The starting design is a 92-residue minibinder modelled against a DUF1851 domain-containing protein from Duganella. All structures and changes in binding described here are computed, and none is confirmed by measurement.

Target sequence: MPLIIEISRAWGWAGIHPEEVVAENDFGNLLVRATDGRYWRITPEEGMCEVVADDKASFEVLLRDQEFLHDWYMCELVEVARKHLGELTPPRKYCLKVPGYLGGAYDMPNLASAPIHEIIGMAGDLARQTYEPPSAPLLCDC

Starting design: GVREKLEELRRQVRELYEKHLATKDKREKRKYIGYAGYLTMKFVKQVWDTSDPEVRRIAEELLKLAGELRAAGGDLEKREEVFKQIYELLMS

Predicted starting complex, target first:
């Protein structure tokens, strides 16, 4: 099953219409080109799915930005995870047991690994539950 | 009730904002902001059908601010600005 299908299922509520996964990091973050020509980042541990570049030219500029790359590679956290959990075996990525935006520590007791499809799917479902707007109240029941 | 939930949110966000100001670690800052956003949305959903006009007003403003927090994405400066607005709304 292509990862694109899981992205659409789990993160489509955020507005992404994925066409191609263009990069993955060791913590299951994805850079995704969408059908609208925009480039998105999915950050499972933060519950985020956001446009990071409006077109290919802007995306190429972003890929040369050292601050972006430092944030993208997550080298310090990856090294902690590797020492604690060992090397990754595809299709596994590191992850947090409890996501950071839900209070989970970026630290050894909260680190784990899982197949990328599970990380993306569960993170998207959870972020949707967190951020989906409430339904209008049933005023007639008042 | 809903007033009790509001006071609990105020306490939690105050604590998170204090922790946010106290750290220089950008990842810790993002964690505190993200958790505040989560608690805010949890509160909004819990009280959304309230008849209490003050709680409804606050919930509506918090929903708007939580949306702005998501829209800021990875821009820490923008997220910090929105977090401050959430804090100020709750502490007013």

Residues belong to the binder unless marked as the target's. Helix 2 forms most of the interface. Near its start, Arg30 makes a salt bridge with target Asp71, while Arg27 and Lys31 lie against target Tyr106. Tyr35 and Tyr38 cover the loop around target Leu102, Met41 meets target Tyr131, and Lys45 hydrogen-bonds to the backbone of target Gln129, Thr130 and Glu132.

Beyond this helix, Trp48 and Leu63 rest on target Pro134, Arg70 lies against target Tyr131, and the Gly74 backbone hydrogen-bonds to target Glu50.

## Variant 1: Gly34Trp

Under Gly34Trp, predicted affinity for the target goes down sharply. Gly34, in helix 2, only grazes target Tyr101, and with tryptophan the complex cannot be modelled reliably. The helix probably sits too close to the target here to admit an indole ring.

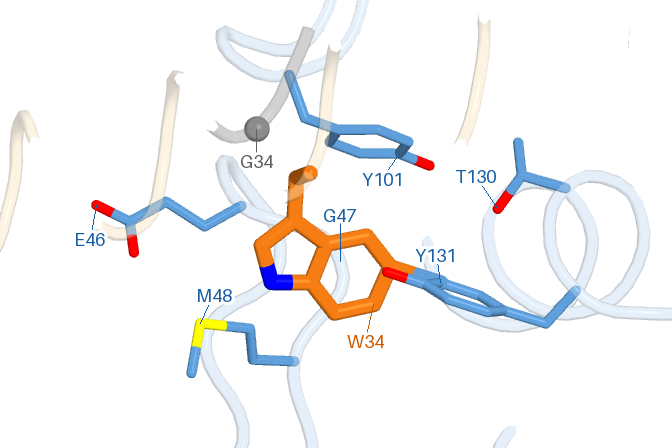
Gly34Trp near target Glu46, Met48, Tyr101 and Tyr131, with the old side chain in gray, the new one in orange and target residues in blue. Each close-up shows one of several predicted models, with close polar atoms joined by dashes; the text follows the consensus of the predictions, so the two can differ.

## Variant 2: Lys31Tyr + Gln85Glu

In comparison to the starting design, the binder carrying Lys31Tyr + Gln85Glu shows a predicted loss of affinity. No dependable pose emerges. Lys31 lies against target Tyr106, whereas Gln85, in helix 4, has no lasting contact. A rigid ring at position 31 is thus the likelier cause, though the edits are not separated.

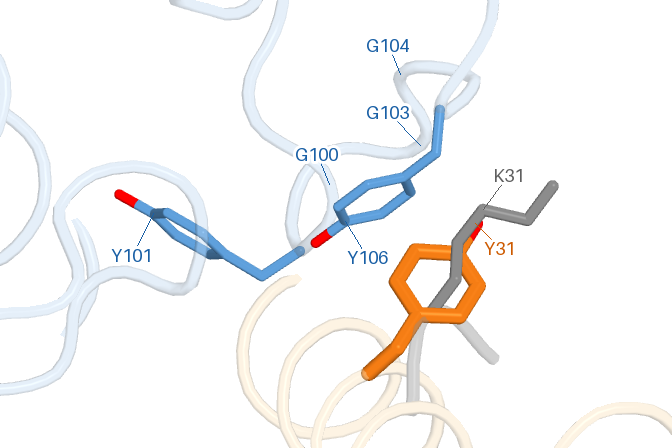
Lys31Tyr beside target Gly100, Tyr101 and Tyr106.

## Variant 3: Tyr38Phe + Glu88Asp

Tyr38Phe + Glu88Asp strongly favors predicted binding. Phe38 keeps the tyrosine's contacts with target Leu102 and Thr130, and position 88, in helix 4, stays off the interface. Arg27 gains a salt bridge to target Asp71 and contact with target Met74, while Lys31 reaches target Gly100.

Removing the hydroxyl may let the ring settle against nonpolar surface, but neither edit is tested alone. Both are carried forward in the running best.

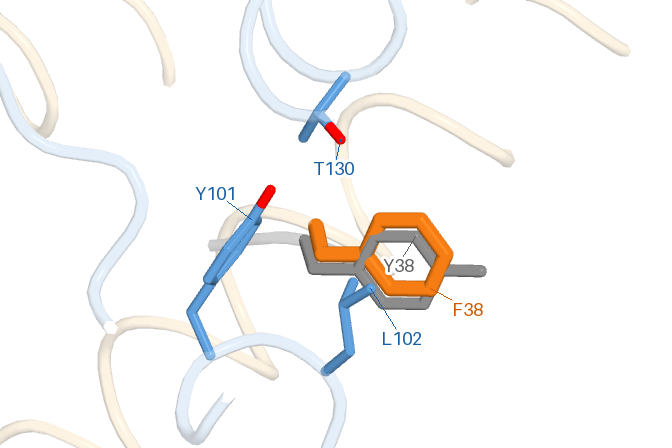
Tyr38Phe beside target Tyr101, Leu102 and Thr130.

## Variant 4: Tyr35His

Under Tyr35His, modelled affinity goes up, and the edit joins the running best. Both residues lie against target Tyr101, Leu102 and Gly103 and make a backbone-to-backbone hydrogen bond with target Tyr101. The smaller ring may suit this loop better, but the unchanged contacts do not explain the gain.

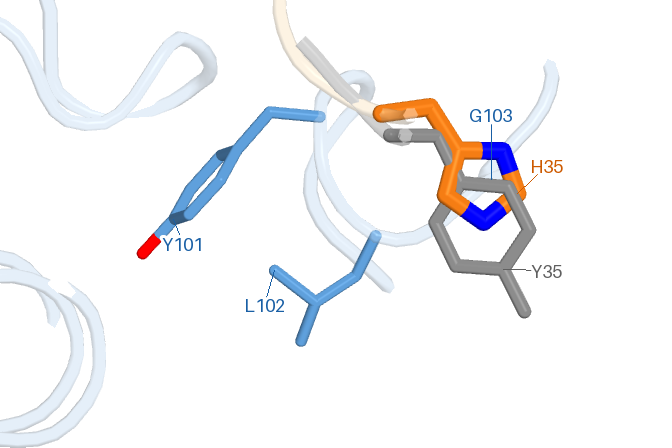
Tyr35His beside target Tyr101, Leu102 and Gly103.

## Variant 5: Arg30Gln + Lys31Arg

Relative to the running best, the binder carrying Arg30Gln + Lys31Arg shows a large predicted loss of affinity. Arg30 bridges target Glu46 and Asp71, whereas neutral Gln30 merely brushes target Glu46 and Met48. Arg31 retains the lysine's contacts, and Lys45 loses its hydrogen bond to target Thr130. The missing salt bridges are the most plausible cause.

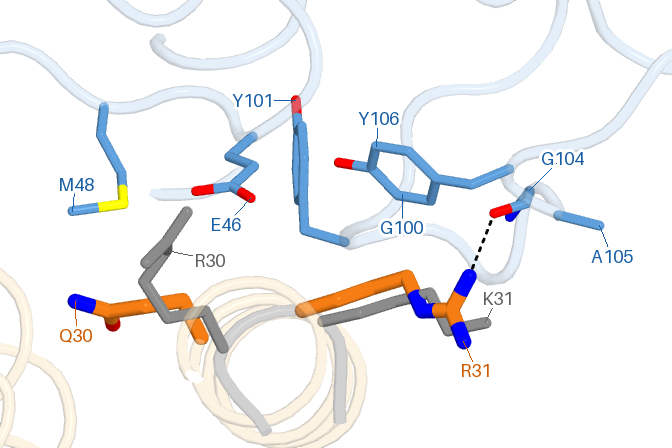
Arg30Gln + Lys31Arg near target Glu46, Met48, Gly100 and Tyr106.

## Variant 6: Arg27Asn

Arg27Asn, within the binding region, strongly disfavors predicted binding. Arg27 engages both the carboxylate and the backbone of target Asp71 and lies across target Met74 and Tyr106. With asparagine, the binder's placement becomes uncertain. The short, neutral side chain presumably supplies neither the reach nor the charge this site needs.

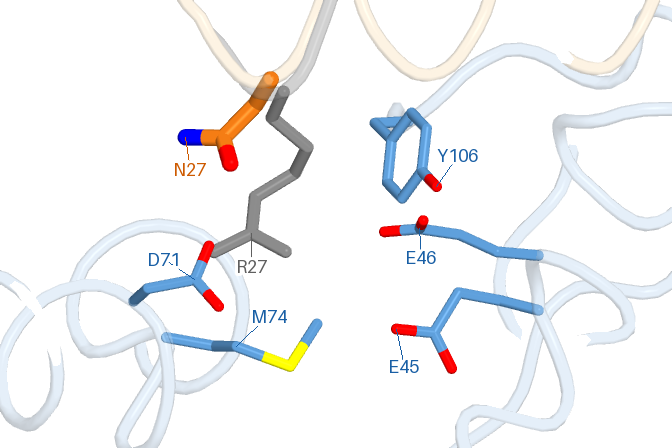
Arg27Asn, with the variant laid onto the earlier design's pose, near target Asp71, Met74 and Tyr106.

## Variant 7: Gly74Ala + Arg79His

Under Gly74Ala + Arg79His, computed affinity falls steeply. Ala74 keeps the loop's backbone hydrogen bond to target Glu50, and His79, in helix 4, skims target Met48 as the arginine does. Phe38 and Leu63 gain contacts, but Arg30 loses its salt bridges to target Glu46 and Asp71. The damage therefore appears indirect, and either edit could contribute.

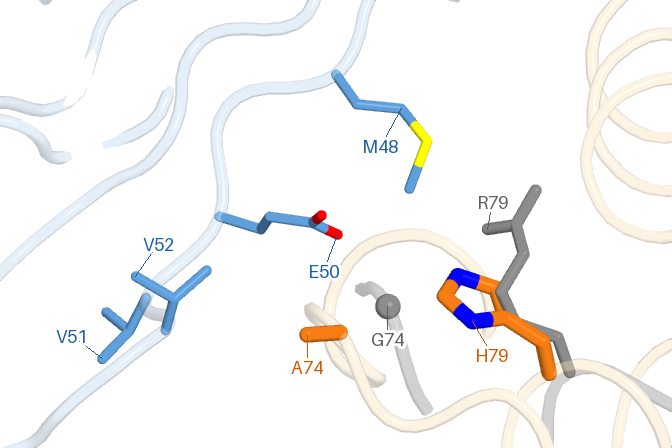
Gly74Ala + Arg79His near target Met48 and Glu50.

## Variant 8: Lys31Arg + Leu76Tyr

In comparison to the running best, the binder carrying Lys31Arg + Leu76Tyr shows essentially no change in predicted affinity. Arg31 keeps target Gly100 and Tyr106, extends to target Gly104 and Ala105, and hydrogen-bonds to the backbone of target Gly103. Position 76, in helix 4, makes no persistent contact either way. The added contacts bring no net benefit, and neither edit is kept.

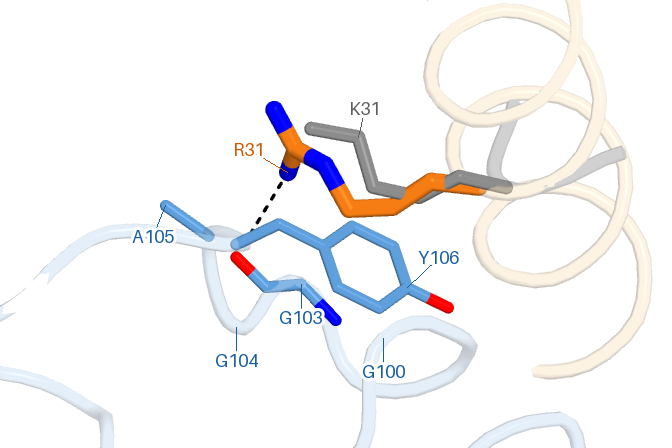
Lys31Arg along target Gly100, Gly103, Gly104, Ala105 and Tyr106.

## Variant 9: His35Ser + Lys45Arg

His35Ser + Lys45Arg is predicted to disfavor binding heavily. Ser35 hydrogen-bonds to the backbone of target Tyr101 but gives up the ring's packing against the loop. Arg45 still binds the backbone of target Gln129 and Glu132 but misses target Thr130, perhaps because its flat guanidinium fits less well than lysine's compact amine. Either loss could matter, and new contacts from Arg70 and Arg79 do not compensate.

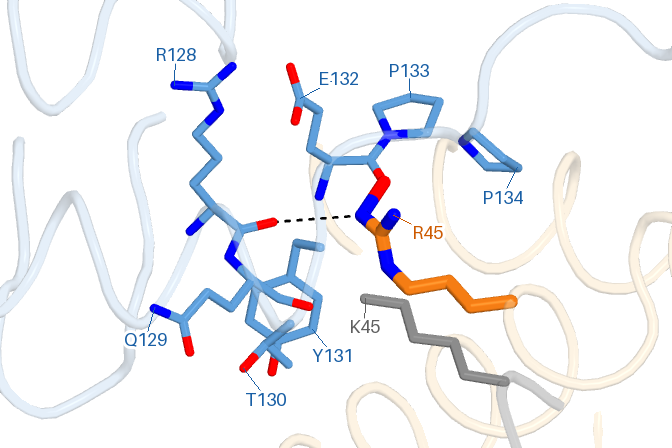
Lys45Arg beside target Gln129, Thr130 and Glu132.

## Variant 10: Arg27Trp + Met41Ile

Under Arg27Trp + Met41Ile, predicted affinity drops markedly. Trp27 lies against target Met74, Leu77 and Tyr106 but loses the polar links to target Asp71. Ile41 keeps target Tyr131 and adds target Thr130. The binder shifts, breaking a salt bridge between Lys26 and target Glu67 and pulling Lys31 off its loop. Nonpolar packing seems a poor substitute for the charge of Arg27, although Ile41 may share responsibility.

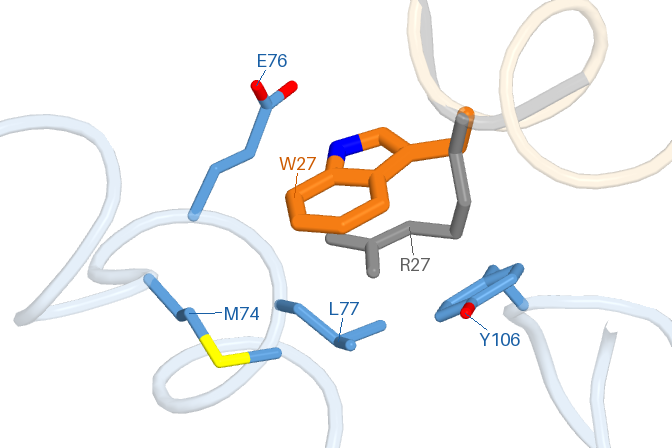
Arg27Trp, with the old binder laid onto the new pose, near target Met74, Leu77 and Tyr106.

## Variant 11: Arg79Asn

Against the running best, the binder carrying Arg79Asn shows a large loss of modelled affinity. The faint contact with target Met48 disappears, Arg30 loses target Glu46, and Val44 leaves target Pro134. This single edit shows that Arg79 matters more than its direct contact suggests, possibly by supporting the binder's position or adding positive charge near an acidic surface.

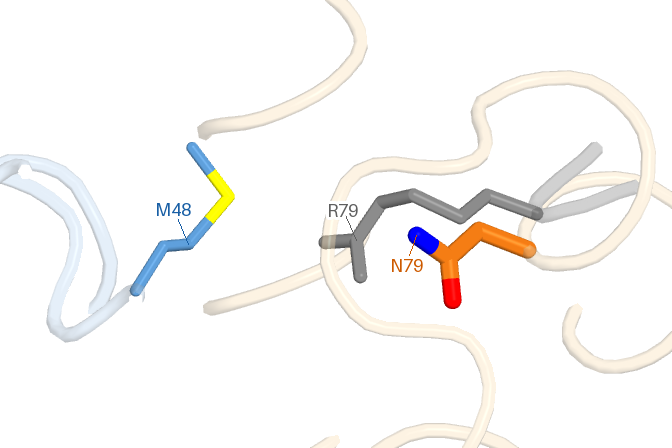
Arg79Asn near target Met48.

## Variant 12: Arg70His + Arg79His

Arg70His + Arg79His strongly disfavors computed binding. In helix 3, His70 keeps target Tyr131 and adds target Trp13, while His79 remains at the fringe of target Met48. Arg30 loses both its salt bridges. Every replacement of Arg79 separates Arg30 from target Glu46, which implicates that position and leaves the effect of His70 unresolved.

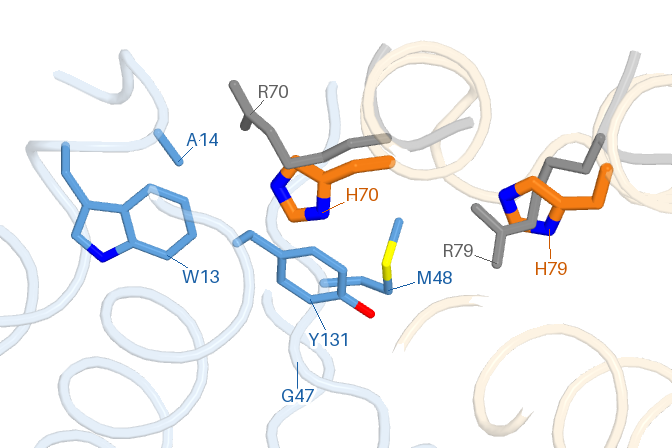
Arg70His + Arg79His near target Trp13, Met48 and Tyr131.

## Variant 13: Arg30Pro + Lys31Arg

Under Arg30Pro + Lys31Arg, expected affinity goes down sharply. The model finds no reliable placement for the binder. Proline cannot replace the salt bridges to target Glu46 and Asp71, and its lack of a backbone amide hydrogen may distort helix 2. It is the likelier cause, since Arg31 is tolerated in variant 8.

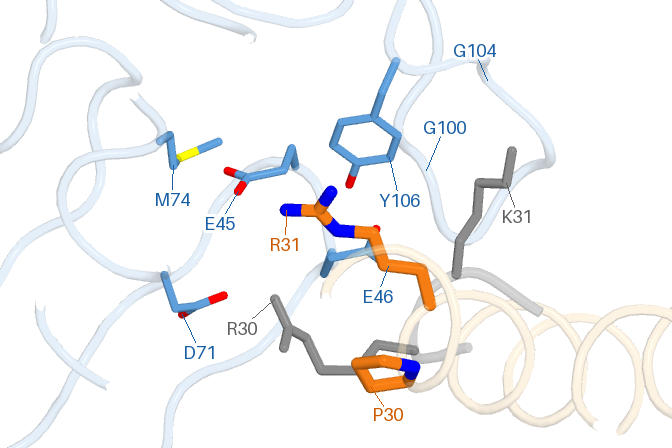
Arg30Pro + Lys31Arg near target Glu46, Asp71, Gly100 and Tyr106.

## Variant 14: Arg30Lys

In comparison to the running best, the binder carrying Arg30Lys shows a steep predicted loss of affinity. Lys30 keeps the salt bridge to target Asp71 but lets go of target Glu46, and Val44 loses target Pro134. Positive charge alone appears insufficient: arginine's longer reach and broad guanidinium probably let it span both carboxylates.

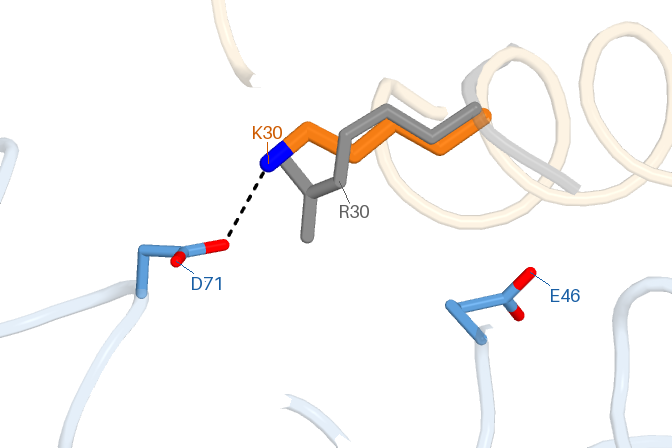
Arg30Lys near target Glu46 and Asp71.

## Variant 15: Thr23Glu + Lys31Arg

Thr23Glu + Lys31Arg favors predicted binding, and both edits enter the running best. Arg31 keeps target Gly100 and Tyr106 and adds a hydrogen bond to the backbone of target Gly103. Phe38 gains target Tyr101, although Arg27 now sits near the like-charged target Arg41.

Position 23, in the loop before helix 2, has no stable target contact before or after. The same Arg31 hydrogen bond accompanies no gain in variant 8, so the credit stays with the pair.

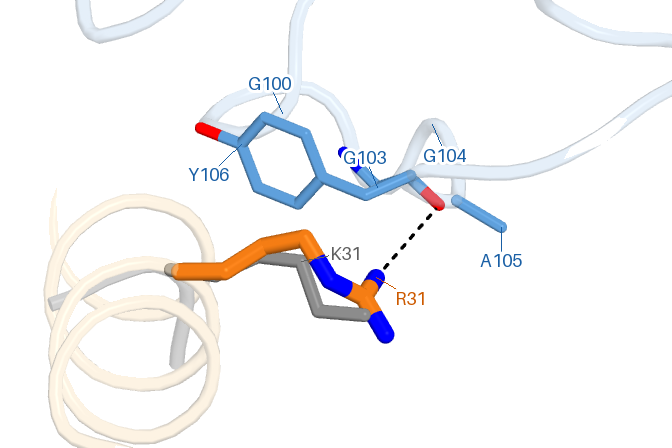
Lys31Arg beside target Gly100, Gly103 and Tyr106.

## Variant 16: Arg30Lys + Arg31Asn

Under Arg30Lys + Arg31Asn, modelled affinity falls far. Lys30 makes neither salt bridge and only brushes target Glu46. The shorter Asn31 keeps target Gly100 but loses target Gly103 and Tyr106. Phe38, Met41 and Lys45 also shed contacts, though Trp48 gains target Pro137. Arg30Lys is damaging alone, so the share due to Asn31 is unclear.

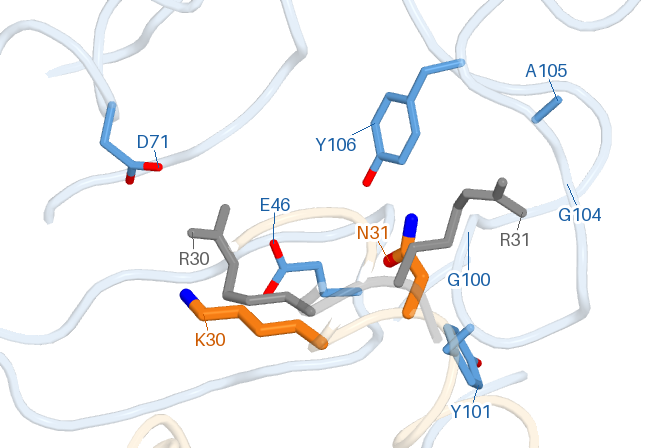
Arg30Lys + Arg31Asn near target Glu46, Asp71, Gly100 and Tyr106.

## Variant 17: Arg30His + Arg31Ala

Compared with the running best, the binder carrying Arg30His + Arg31Ala shows a large loss of predicted affinity. His30, shorter and mostly neutral, forms no salt bridge and just grazes target Glu46. Ala31 retains only target Gly100, and Arg27 loses its hydrogen bond to the backbone of target Asp71. Shortening both side chains seems to loosen this end of helix 2.

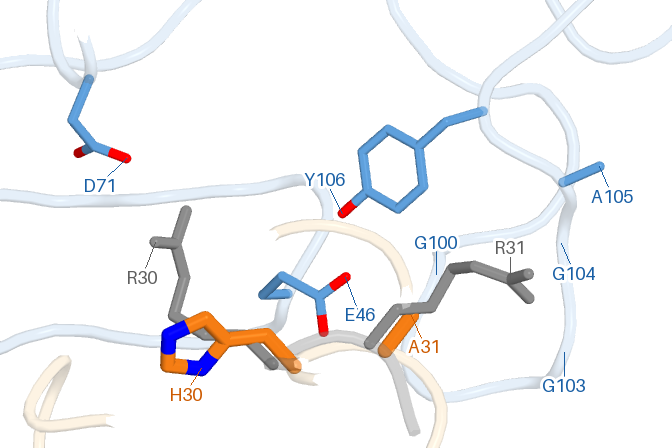
Arg30His + Arg31Ala near target Glu46, Asp71, Gly100 and Tyr106.

## Variant 18: Arg30Asn + Gly73His

Arg30Asn + Gly73His disfavors predicted binding. Asn30 trades both salt bridges for a hydrogen bond to target Glu46. In the loop after helix 3, where glycine scarcely meets the target, His73 hydrogen-bonds to target Glu46 and Glu50 and lies against target Met48.

The binder shifts, with new contacts from Glu28, Arg31 and Arg70, but Lys26 loses target Glu67 and Arg27 loses the backbone of target Asp71. His73 may partly offset the removal of Arg30, but it is not tested alone.

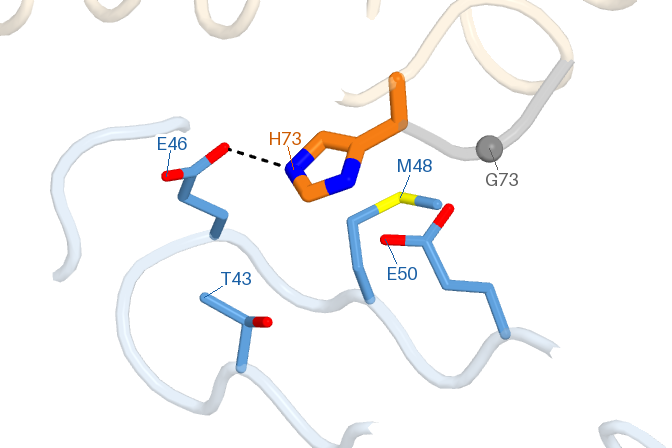
Gly73His beside target Glu46, Met48 and Glu50.

## The final design

Variant 15 is the best design overall, with a confidently modelled interface and predicted binding far better than at the start. It carries Thr23Glu + Lys31Arg + Tyr35His + Tyr38Phe + Glu88Asp.

Final design: GVREKLEELRRQVRELYEKHLAEKDKREKRRYIGHAGFLTMKFVKQVWDTSDPEVRRIAEELLKLAGELRAAGGDLEKREEVFKQIYDLLMS

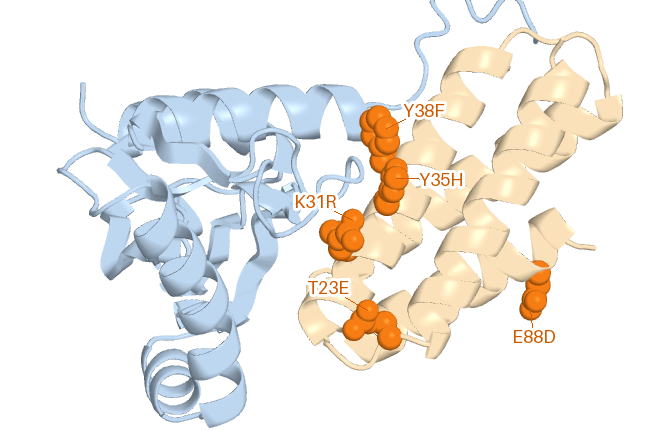
The whole final complex, with the target in pale blue, the binder in pale orange and the side chains that differ from the start as orange spheres.

## What the target wants

The predictions favor long, positive side chains facing the target's acidic patch. Arg30 spans target Glu46 and Asp71, and every variant replacing it fares worse, even with lysine. Arg27 pairs with target Asp71 while covering target Met74 and Tyr106, and Lys26 adds a salt bridge to target Glu67. Arg79 is also favored, despite its minimal direct contact.

Along the target loop from Gly100 to Tyr106, the predictions favor arginine or lysine at position 31, glycine at 34 and histidine over tyrosine at 35. Phenylalanine at 38 accompanies the largest gain, though only as part of a pair.

The best design also retains Lys45 on the exposed backbone of target Gln129, Thr130 and Glu132. Met41 and Arg70 rest on target Tyr131, Val44, Trp48 and Leu63 on target Pro134, and the Gly74 backbone binds target Glu50. None of these positions is edited in isolation.

The predictions argue against tryptophan at 34, shorter or neutral side chains at 27, 30 and 79, and new contacts that come at the cost of the salt bridges to target Glu46 and Asp71.